# Designing a minibinder against a Sphingomonadales histidine kinase

The binder covers a mostly helical patch, bordered by loops, on a histidine kinase from Sphingomonadales, of which the sequence here may be a single domain. All structures and binding effects are computed, not measured.

Target sequence: MIPSRPILVYEQDRSVLASLKFALTLEGYCVLDGTSAQADPRRAACLIIEQRYGSGDGLGHLKQLRASGCSAPAVLLATNPTRAIRDRADAAGITLVEKPLLTDDLTRALRSVVRQQEAA

Starting binder, 92 residues: DKFIEFLDRVLEVISRIAKRIKSGAETTDDDFRDHVKEAKEILEMFMKRLKKIKKKLDNGEEIDDEEKDTLIDAAIAFMKAAKRLEKRFEKA

In silico complex, binder last:
């Protein structure tokens, strides 16, 4: 099988990370922990970023990745996002998915990226 | 206590999923077997975490909100994955 460009997940809780990687792997994606040595943001198909990531500012982390040359599409995961977080995500042009992930919103966002690649 | 009720439901669902995962190991699909193995590893990690939380509750300790939130997030993500894995069993 031809390896797909990976989705990079920026999530610091080990159980959440493992469960999310497993779920996305079952959907057919190649998934890596964004902090692993194999993770190259410049080659990512998509970034999934927890808003509480790192110092508690996942959008700030995305800004840092963009500054270092990462142009991959991104999805922000947030629990009870404030209006400010919604506005920042909109300004960054990225999809915000609210946690808990009871809906298919994350799957739908990722399929949009895959469908674009297939059409090319 | 609503959190304790949630934990009980998570344990019940996890147990049912583990049973289904074991029966699915009879398939000849190598890719499917790799997914079953990964599911078992995640389940073990989850059970260790639940045992630690149960110890805290038995000792009368409180579980902070972040620990509750991450457990809920992990449980929902795993249950979604297990449901998709179950659909593969039905196809086999």
């Amino acid at each position: 099988m031809i390896p797909s460009r990976p989705i990079l997940v920026y999530e610091q809780d080990r159980s959440v990370l493992a469960s999310l990687k497993f779920a996305l792997t079952l959907e057919g994606y190649c998934v890596l922990d964004g902090t692993s040595a194999q993770a190259d943001p410049r080659r990512a198909a998509c970034l999934i970023i927890e808003q509480r990531y790192g110092s508690g500012d996942g959008l700030g982390h995305l800004k840092q990745l963009r500054a270092s040359g990462c142009s991959a599409p991104a999805v922000l995961l947030a629990t009870n996002p404030t209006r400010a977080i919604r506005d920042r995500a909109d300004a960054a042009g990225i999809t915000l998915v609210e946690k808990p992930l009871l809906t298919d919103d994350l799957t739908r966002a990722l399929r949009s990226v895959v469908r674009q690649q297939e059409a090319a | 206590d609503k959190f304790i009720e949630f934990l009980d439901r998570v344990l019940e669902v996890i147990s049912r999923i583990a049973k289904r995962i074991k029966s699915g190991a009879e398939t000849t699909d190598d890719d499917f077997r790799d997914h079953v193995k990964e599911a078992k590893e995640i389940l073990e990690m989850f059970m260790k975490r639940l045992k630690k939380i149960k110890k805290k509750l038995d000792n009368g300790e409180e579980i902070d909100d972040e620990e509750k939130d991450t457990l809920i997030d992990a449980a929902i993500a795993f249950m979604k994955a297990a449901k998709r894995l179950e659909k593969r069993f039905e196809k086999a």

The target's helical stretch runs from R14 to E27 and exposes both polar side chains (S15, S19) and hydrophobic ones (F22, L26). Its neighbouring loops contribute D13, R52 and K99 to D104. The binder lays its second and third helices across this surface. Substitutions are always in the binder, and each mutant is made from and compared with the working design, the best so far.

Mutant 1. With T to N at position 70 and R to K at position 84 in place, predicted binding is stronger than for the starting binder. On helix 3, N70 keeps threonine's hydrogen bond to target D13 and also reaches target V16. K84 retains the salt bridge to target E27 but gives up arginine's contact with target L26. Either substitution could be responsible, and both enter the working design.

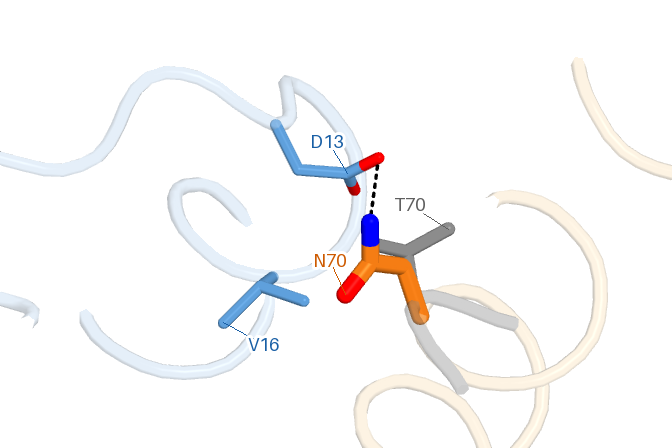
T to N at position 70 beside target D13 and V16, with the old side chain gray, the new one orange and target residues blue. These views use one predicted model apiece and draw its polar contacts as dashes; a bond that most other predictions lack is treated as absent in the text.

Mutant 2. Once L to F at position 43 and L to R at position 85 are adopted, the binder is predicted to bind much more loosely. L43, on helix 2, rests against target F22, whereas F43 finds no stable partner. R85 still meets target L26, but brings a charge to a hydrophobic spot that leucine probably suits better.

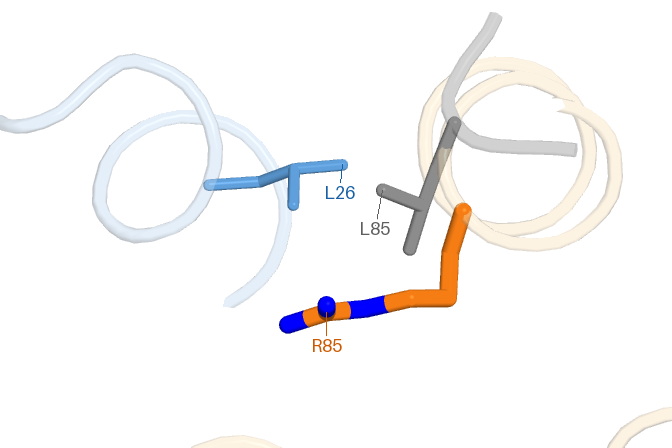
L to R at position 85, with target L26.

Mutant 3. Introducing D to L at position 73 and F to I at position 78 yields a weaker binder in the prediction. L73 settles against target P100 but cannot offer the nearby target K99 a negative charge. F78 spans target A18, S19 and F22, while the smaller I78 loses A18, suggesting that it fills the space less well.

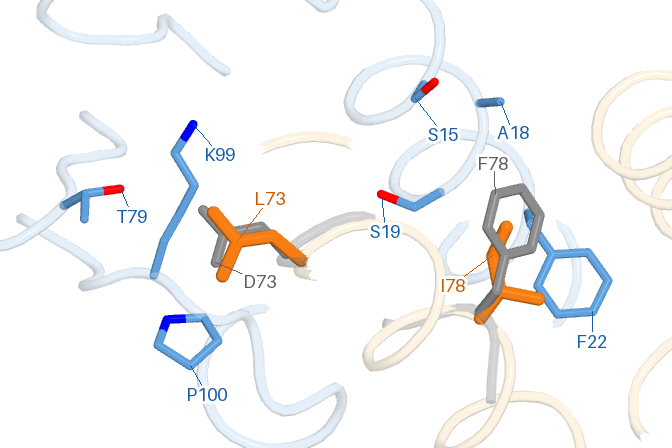
F to I at position 78 and D to L at position 73, with target S15, A18, S19, F22, T79, K99 and P100.

Mutant 4. E to S at position 38 and F to D at position 78 are expected to make the binder far looser than the working design. S38 loses glutamate's contact with target T25. D78 hydrogen-bonds to target S19 but abandons A18 and F22. That bond is probably poor compensation for replacing an aromatic ring with a charge.

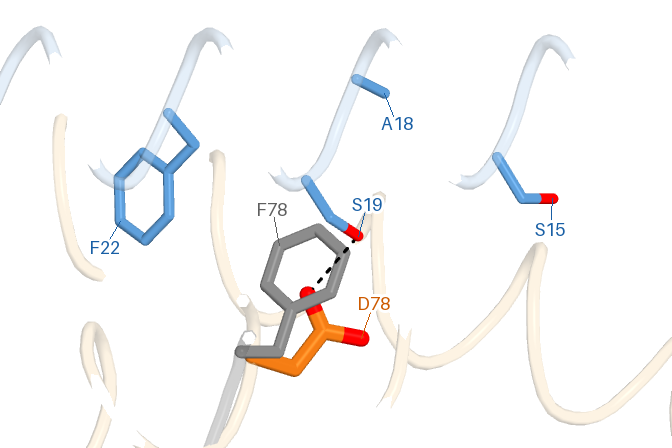
F to D at position 78, with target S15, A18, S19 and F22.

Mutant 5. With H to I at position 35 and K to L at position 80, modelled binding is much weaker. Position 35 shifts from target T25 and G28 to F22 and L26. K80 lies along target L102 and T103, whereas L80 only grazes L101. The new hydrophobic contacts apparently fail to replace those lost, though the share of each substitution is unknown.

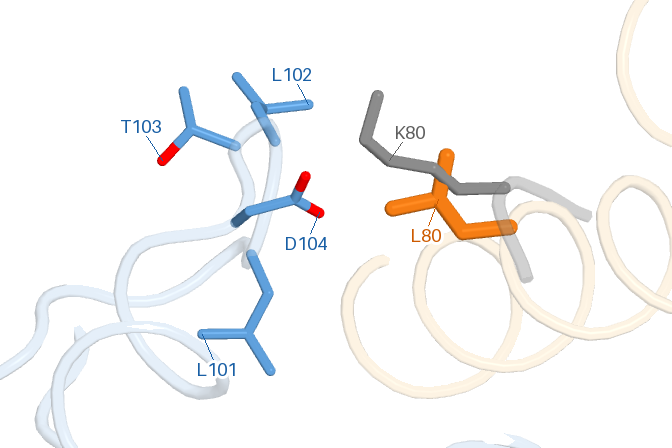
K to L at position 80, with target L101, L102, T103 and D104.

Mutant 6. After L to Q at position 71 and I to V at position 76, the binder is predicted to hold the target more loosely. V76 keeps isoleucine's contacts with target P100 and L102 and adds L101. Q71 loses only a faint touch on target S15. These contacts do not explain the decline.

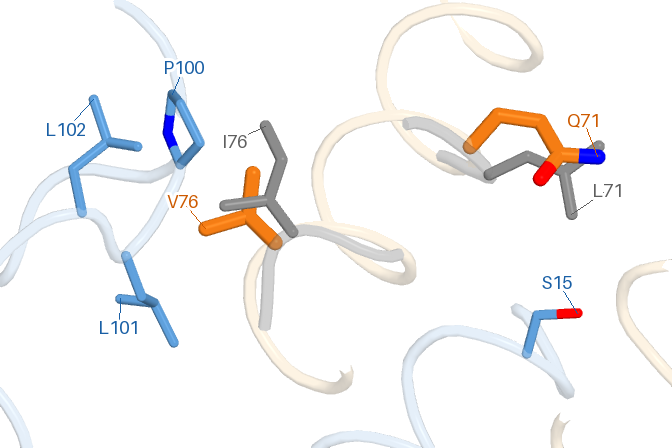
I to V at position 76 and L to Q at position 71, with target S15, P100, L101 and L102.

Mutant 7. Once H to W at position 35 and F to T at position 46 are introduced, the binder becomes much weaker in the model. The large W35 spreads over target F22, T25 and L26, but T46 loses phenylalanine's contact with target S15, and binder K80 leaves target L102. More hydrophobic surface at one site does not ensure a better interface overall.

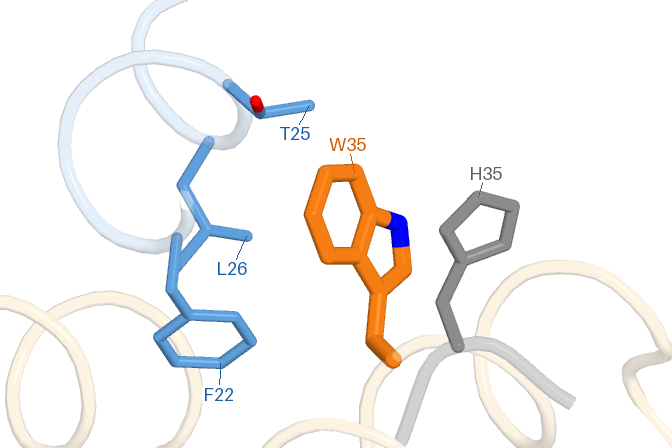
H to W at position 35, with target F22, T25 and L26 and the old binder laid onto the new pose.

Mutant 8. A to S at position 39 and R to E at position 88 lower the expected affinity. A39 nestles against target F22 and L26, while the more polar S39 keeps only F22. E88 loses arginine's slight contact with target L26, and its negative charge may be unwelcome near target E27.

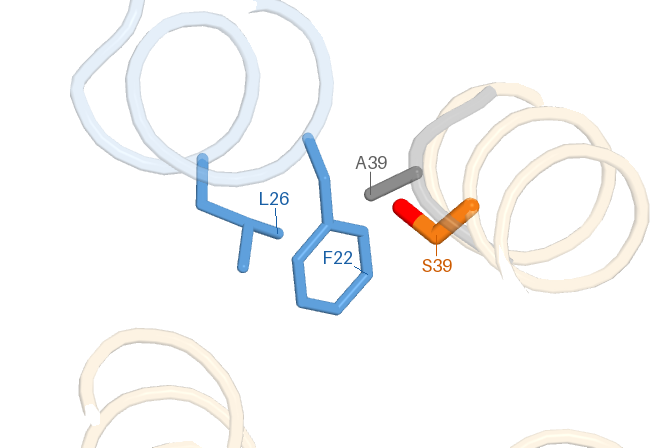
A to S at position 39, with target F22 and L26.

Mutant 9. With F to Y at position 46 and D to L at position 73 in place, predicted binding is far weaker. L73 now touches target V16, K99, P100 and L101. However, Y46 loses target S15, and binder R49 loses its hydrogen bond to that same serine. Tyrosine's extra hydroxyl may disturb this corner, although L73 also appears in mutant 3 and could share the blame.

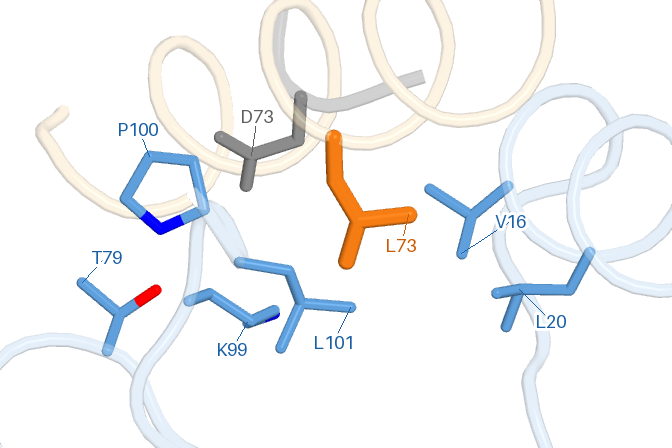
D to L at position 73, with target V16, L20, T79, K99, P100 and L101.

Mutant 10. Given D to L at position 31 and A to L at position 77, the binder is predicted to bind about as before. Position 31 has no lasting target contact in either form. A77 only skims target S19, while L77 reaches S19, L20 and L101. There seems to be room for leucine, but binder K80 loses target L102, which may offset any gain.

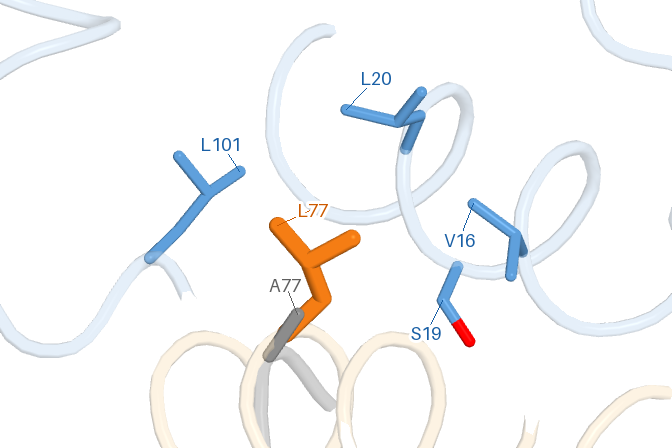
A to L at position 77, with target V16, S19, L20 and L101.

Mutant 11. Once F to T at position 46 and L to I at position 71 are introduced, the binder becomes a weaker one in the prediction. Neither new side chain holds on to target S15. Every mutant that replaces F46 has lost that contact and fared worse, which suggests a role for phenylalanine, though it is never changed alone.

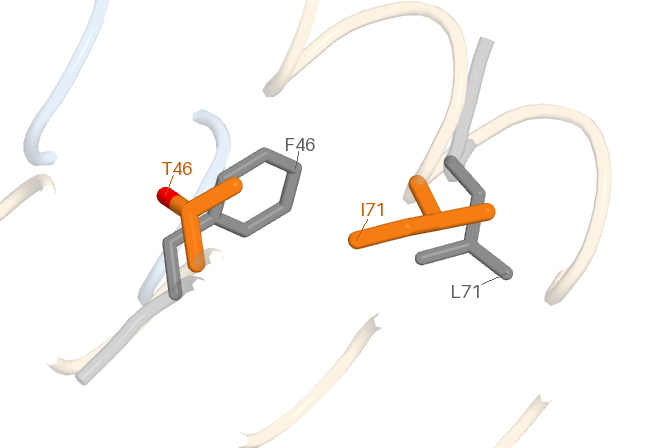
F to T at position 46 and L to I at position 71, with the old binder laid onto the new pose and no target residue close enough to draw.

Mutant 12. A to L at position 81 and A to E at position 82 are expected to loosen binding greatly. L81 adds target L26 to alanine's contacts with F22 and A23, but both E82 and the unchanged binder F78 lose target F22. The two alanines probably let helix 3 sit close to that ring, a fit that bulk or charge could spoil.

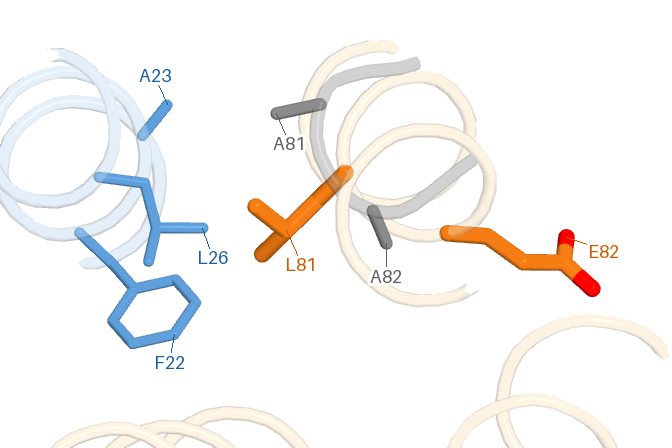
A to L at position 81 and A to E at position 82, with target F22, A23 and L26.

Mutant 13. With D to E at position 31 and A to D at position 74, computed binding is much weaker. Position 31 still makes no stable contact. D74 keeps alanine's contacts with target S15 and V16 and hydrogen-bonds to S15 and S19, but it puts a negative charge near target D13. Binder R49 also loses its bond to target S15, and binder F78 parts from target F22. Repulsion and crowding are plausible causes.

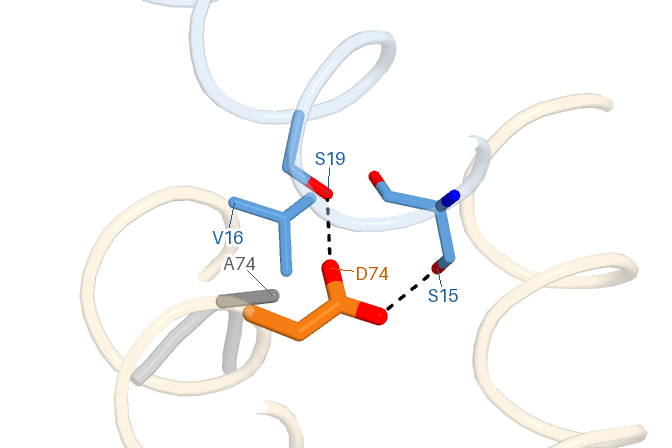
A to D at position 74, with target S15, V16 and S19.

Mutant 14. Once V to I at position 36, M to Y at position 45 and A to T at position 77 are adopted, the binder is predicted to bind more tightly. I36 loses a marginal touch on target L26. Y45 leans on target A18, where methionine has no stable contact in the working design, and T77 sits more firmly against target S19. Modest filling of gaps may explain the gain, and all three substitutions are carried forward.

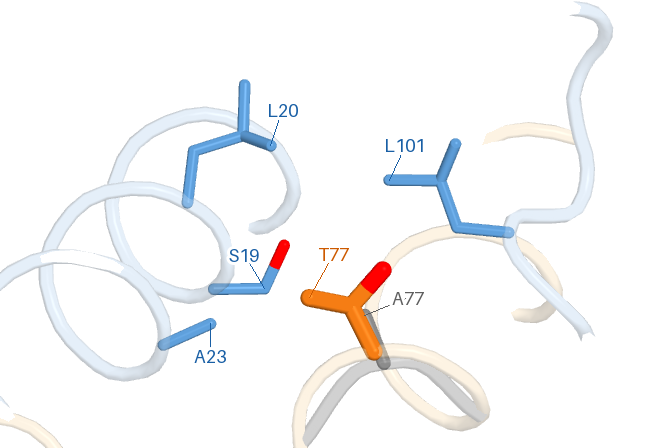
A to T at position 77, with target S19, L20, A23 and L101.

Mutant 15. Introducing E to F at position 38 and I to L at position 76 leaves the binder neither tighter nor weaker in the model. F38 meets target T25, as glutamate does. L76 keeps target L102 but loses P100. Both sites appear to tolerate these alternatives, which are not kept.

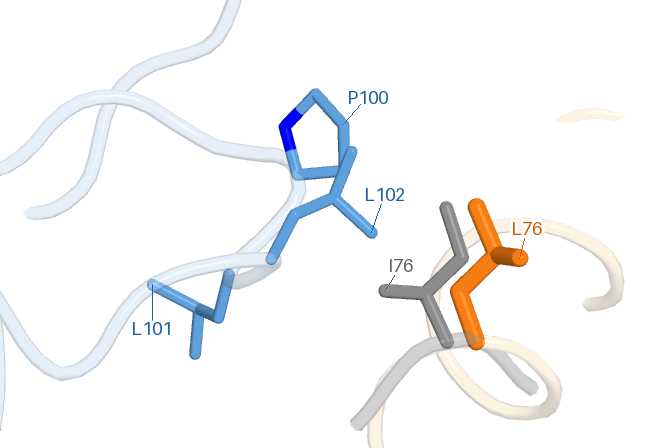
I to L at position 76, with target P100, L101 and L102.

Mutant 16. R to Q at position 49, I to P at position 76 and A to V at position 81 make the binder far looser in the prediction. No reliable bound arrangement emerges, so the new contacts are unknown. The old residues hold target S15 (R49), P100 and L102 (I76), and F22 and A23 (A81). Proline may distort helix 3, and valine may crowd a close fit.

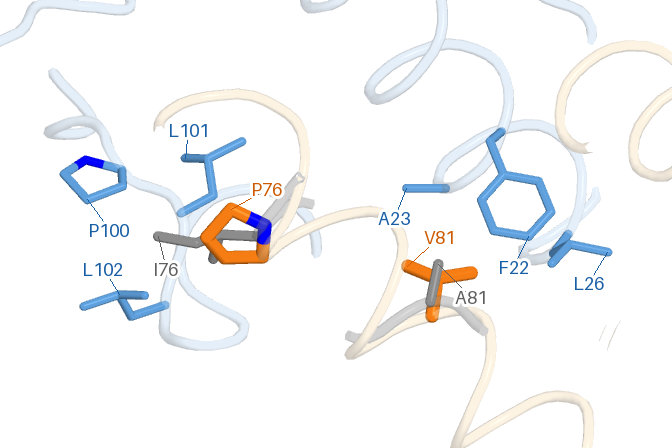
A to V at position 81 and I to P at position 76, with target F22, A23, L26, P100, L101 and L102.

Mutant 17. With T to V at position 77 and K to N at position 80, predicted binding is about the same. V77 keeps target S19 and adds L101. N80 merely brushes the target's loop, giving up lysine's hydrogen bond to the T103 backbone and its salt bridge to D104. Either the changes offset each other or those polar bonds contribute little. The working design keeps T77 and K80.

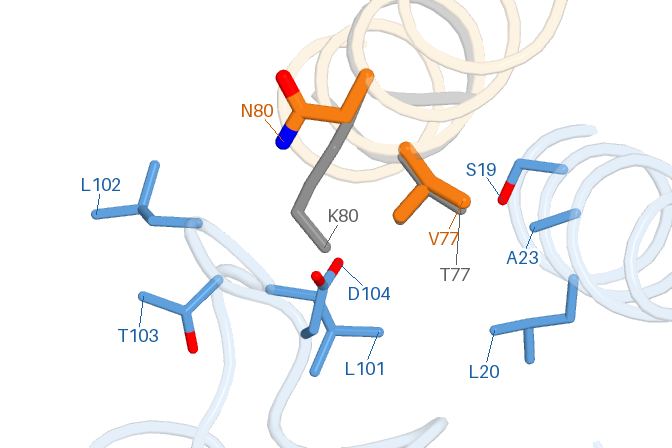
K to N at position 80 and T to V at position 77, with target S19, L20, A23 and L101 to D104.

Mutant 18. After E to N at position 38, L to V at position 43 and T to F at position 77, the binder is expected to bind more loosely. N38 has only a faint hold on target T25, while V43 retains target F22. F77 extends from target S19 to L20, A23, L101 and L106, but binder I76 loses target P100 and binder F78 loses target A18. The ring may be large enough to displace its neighbours.

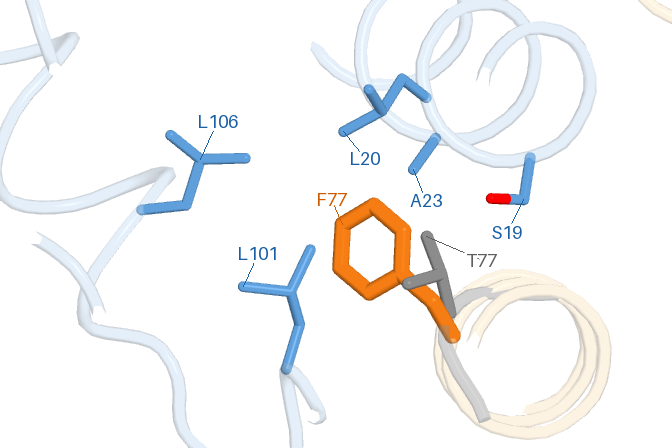
T to F at position 77, with target S19, L20, A23, L101 and L106.

Mutant 19. Once L to I at position 71 and E to L at position 86 are introduced, the binder becomes tighter in the prediction. Neither new residue makes lasting contact with the target, and I71 loses leucine's light touch on target S15. Elsewhere, binder H35, E38 and Y45 gain target L26, F22 and R14, respectively, while other contacts lapse. The contacts offer no clear explanation, so the effect may be indirect. Both substitutions are kept.

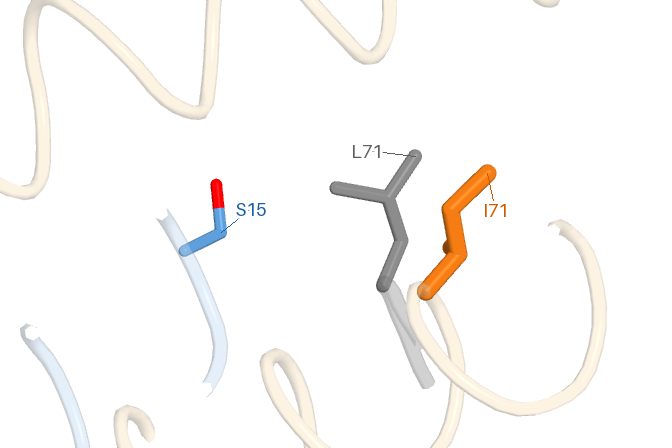
L to I at position 71, with target S15.

Mutant 19 is the best design overall, with a confidently modelled interface and much better predicted binding than the start. It carries I36, Y45, N70, I71, T77, K84 and L86.

Final binder: DKFIEFLDRVLEVISRIAKRIKSGAETTDDDFRDHIKEAKEILEYFMKRLKKIKKKLDNGEEIDDEEKDNIIDAAITFMKAAKKLLKRFEKA

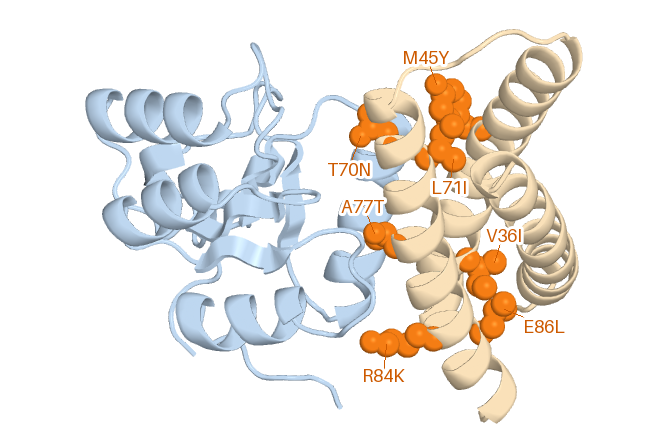
The whole final complex, with the target pale blue, the binder pale orange and side chains that differ from the start as orange spheres.

Because substitutions always come in groups, what this target wants at any one position is an inference. The predictions favor hydrophobic cover for target F22 and L26, supplied by binder I42, F78 and L85, with small alanines at positions 39, 81 and 82. Beside target S15, they favor phenylalanine at 46 and alanine at 74. Position 76 suits isoleucine or leucine against target L102, and position 77 accepts threonine, valine or leucine against target S19.

Around this core, the favored design matches the target's polar groups: binder R49 and N70 meet target D13, D69 meets target R52, D73 meets target K99, and K84 and R88 meet target E27. Binder K80 pairs with target D104, although a mutant carrying asparagine there holds its ground.

The predictions argue against charges at binder positions 74, 78, 82 and 85, proline in helix 3, and extra bulk at 81, and possibly against large hydrophobic replacements at 35 or an aromatic ring at 77. They favor modest changes that preserve the close fit around target S15 and F22.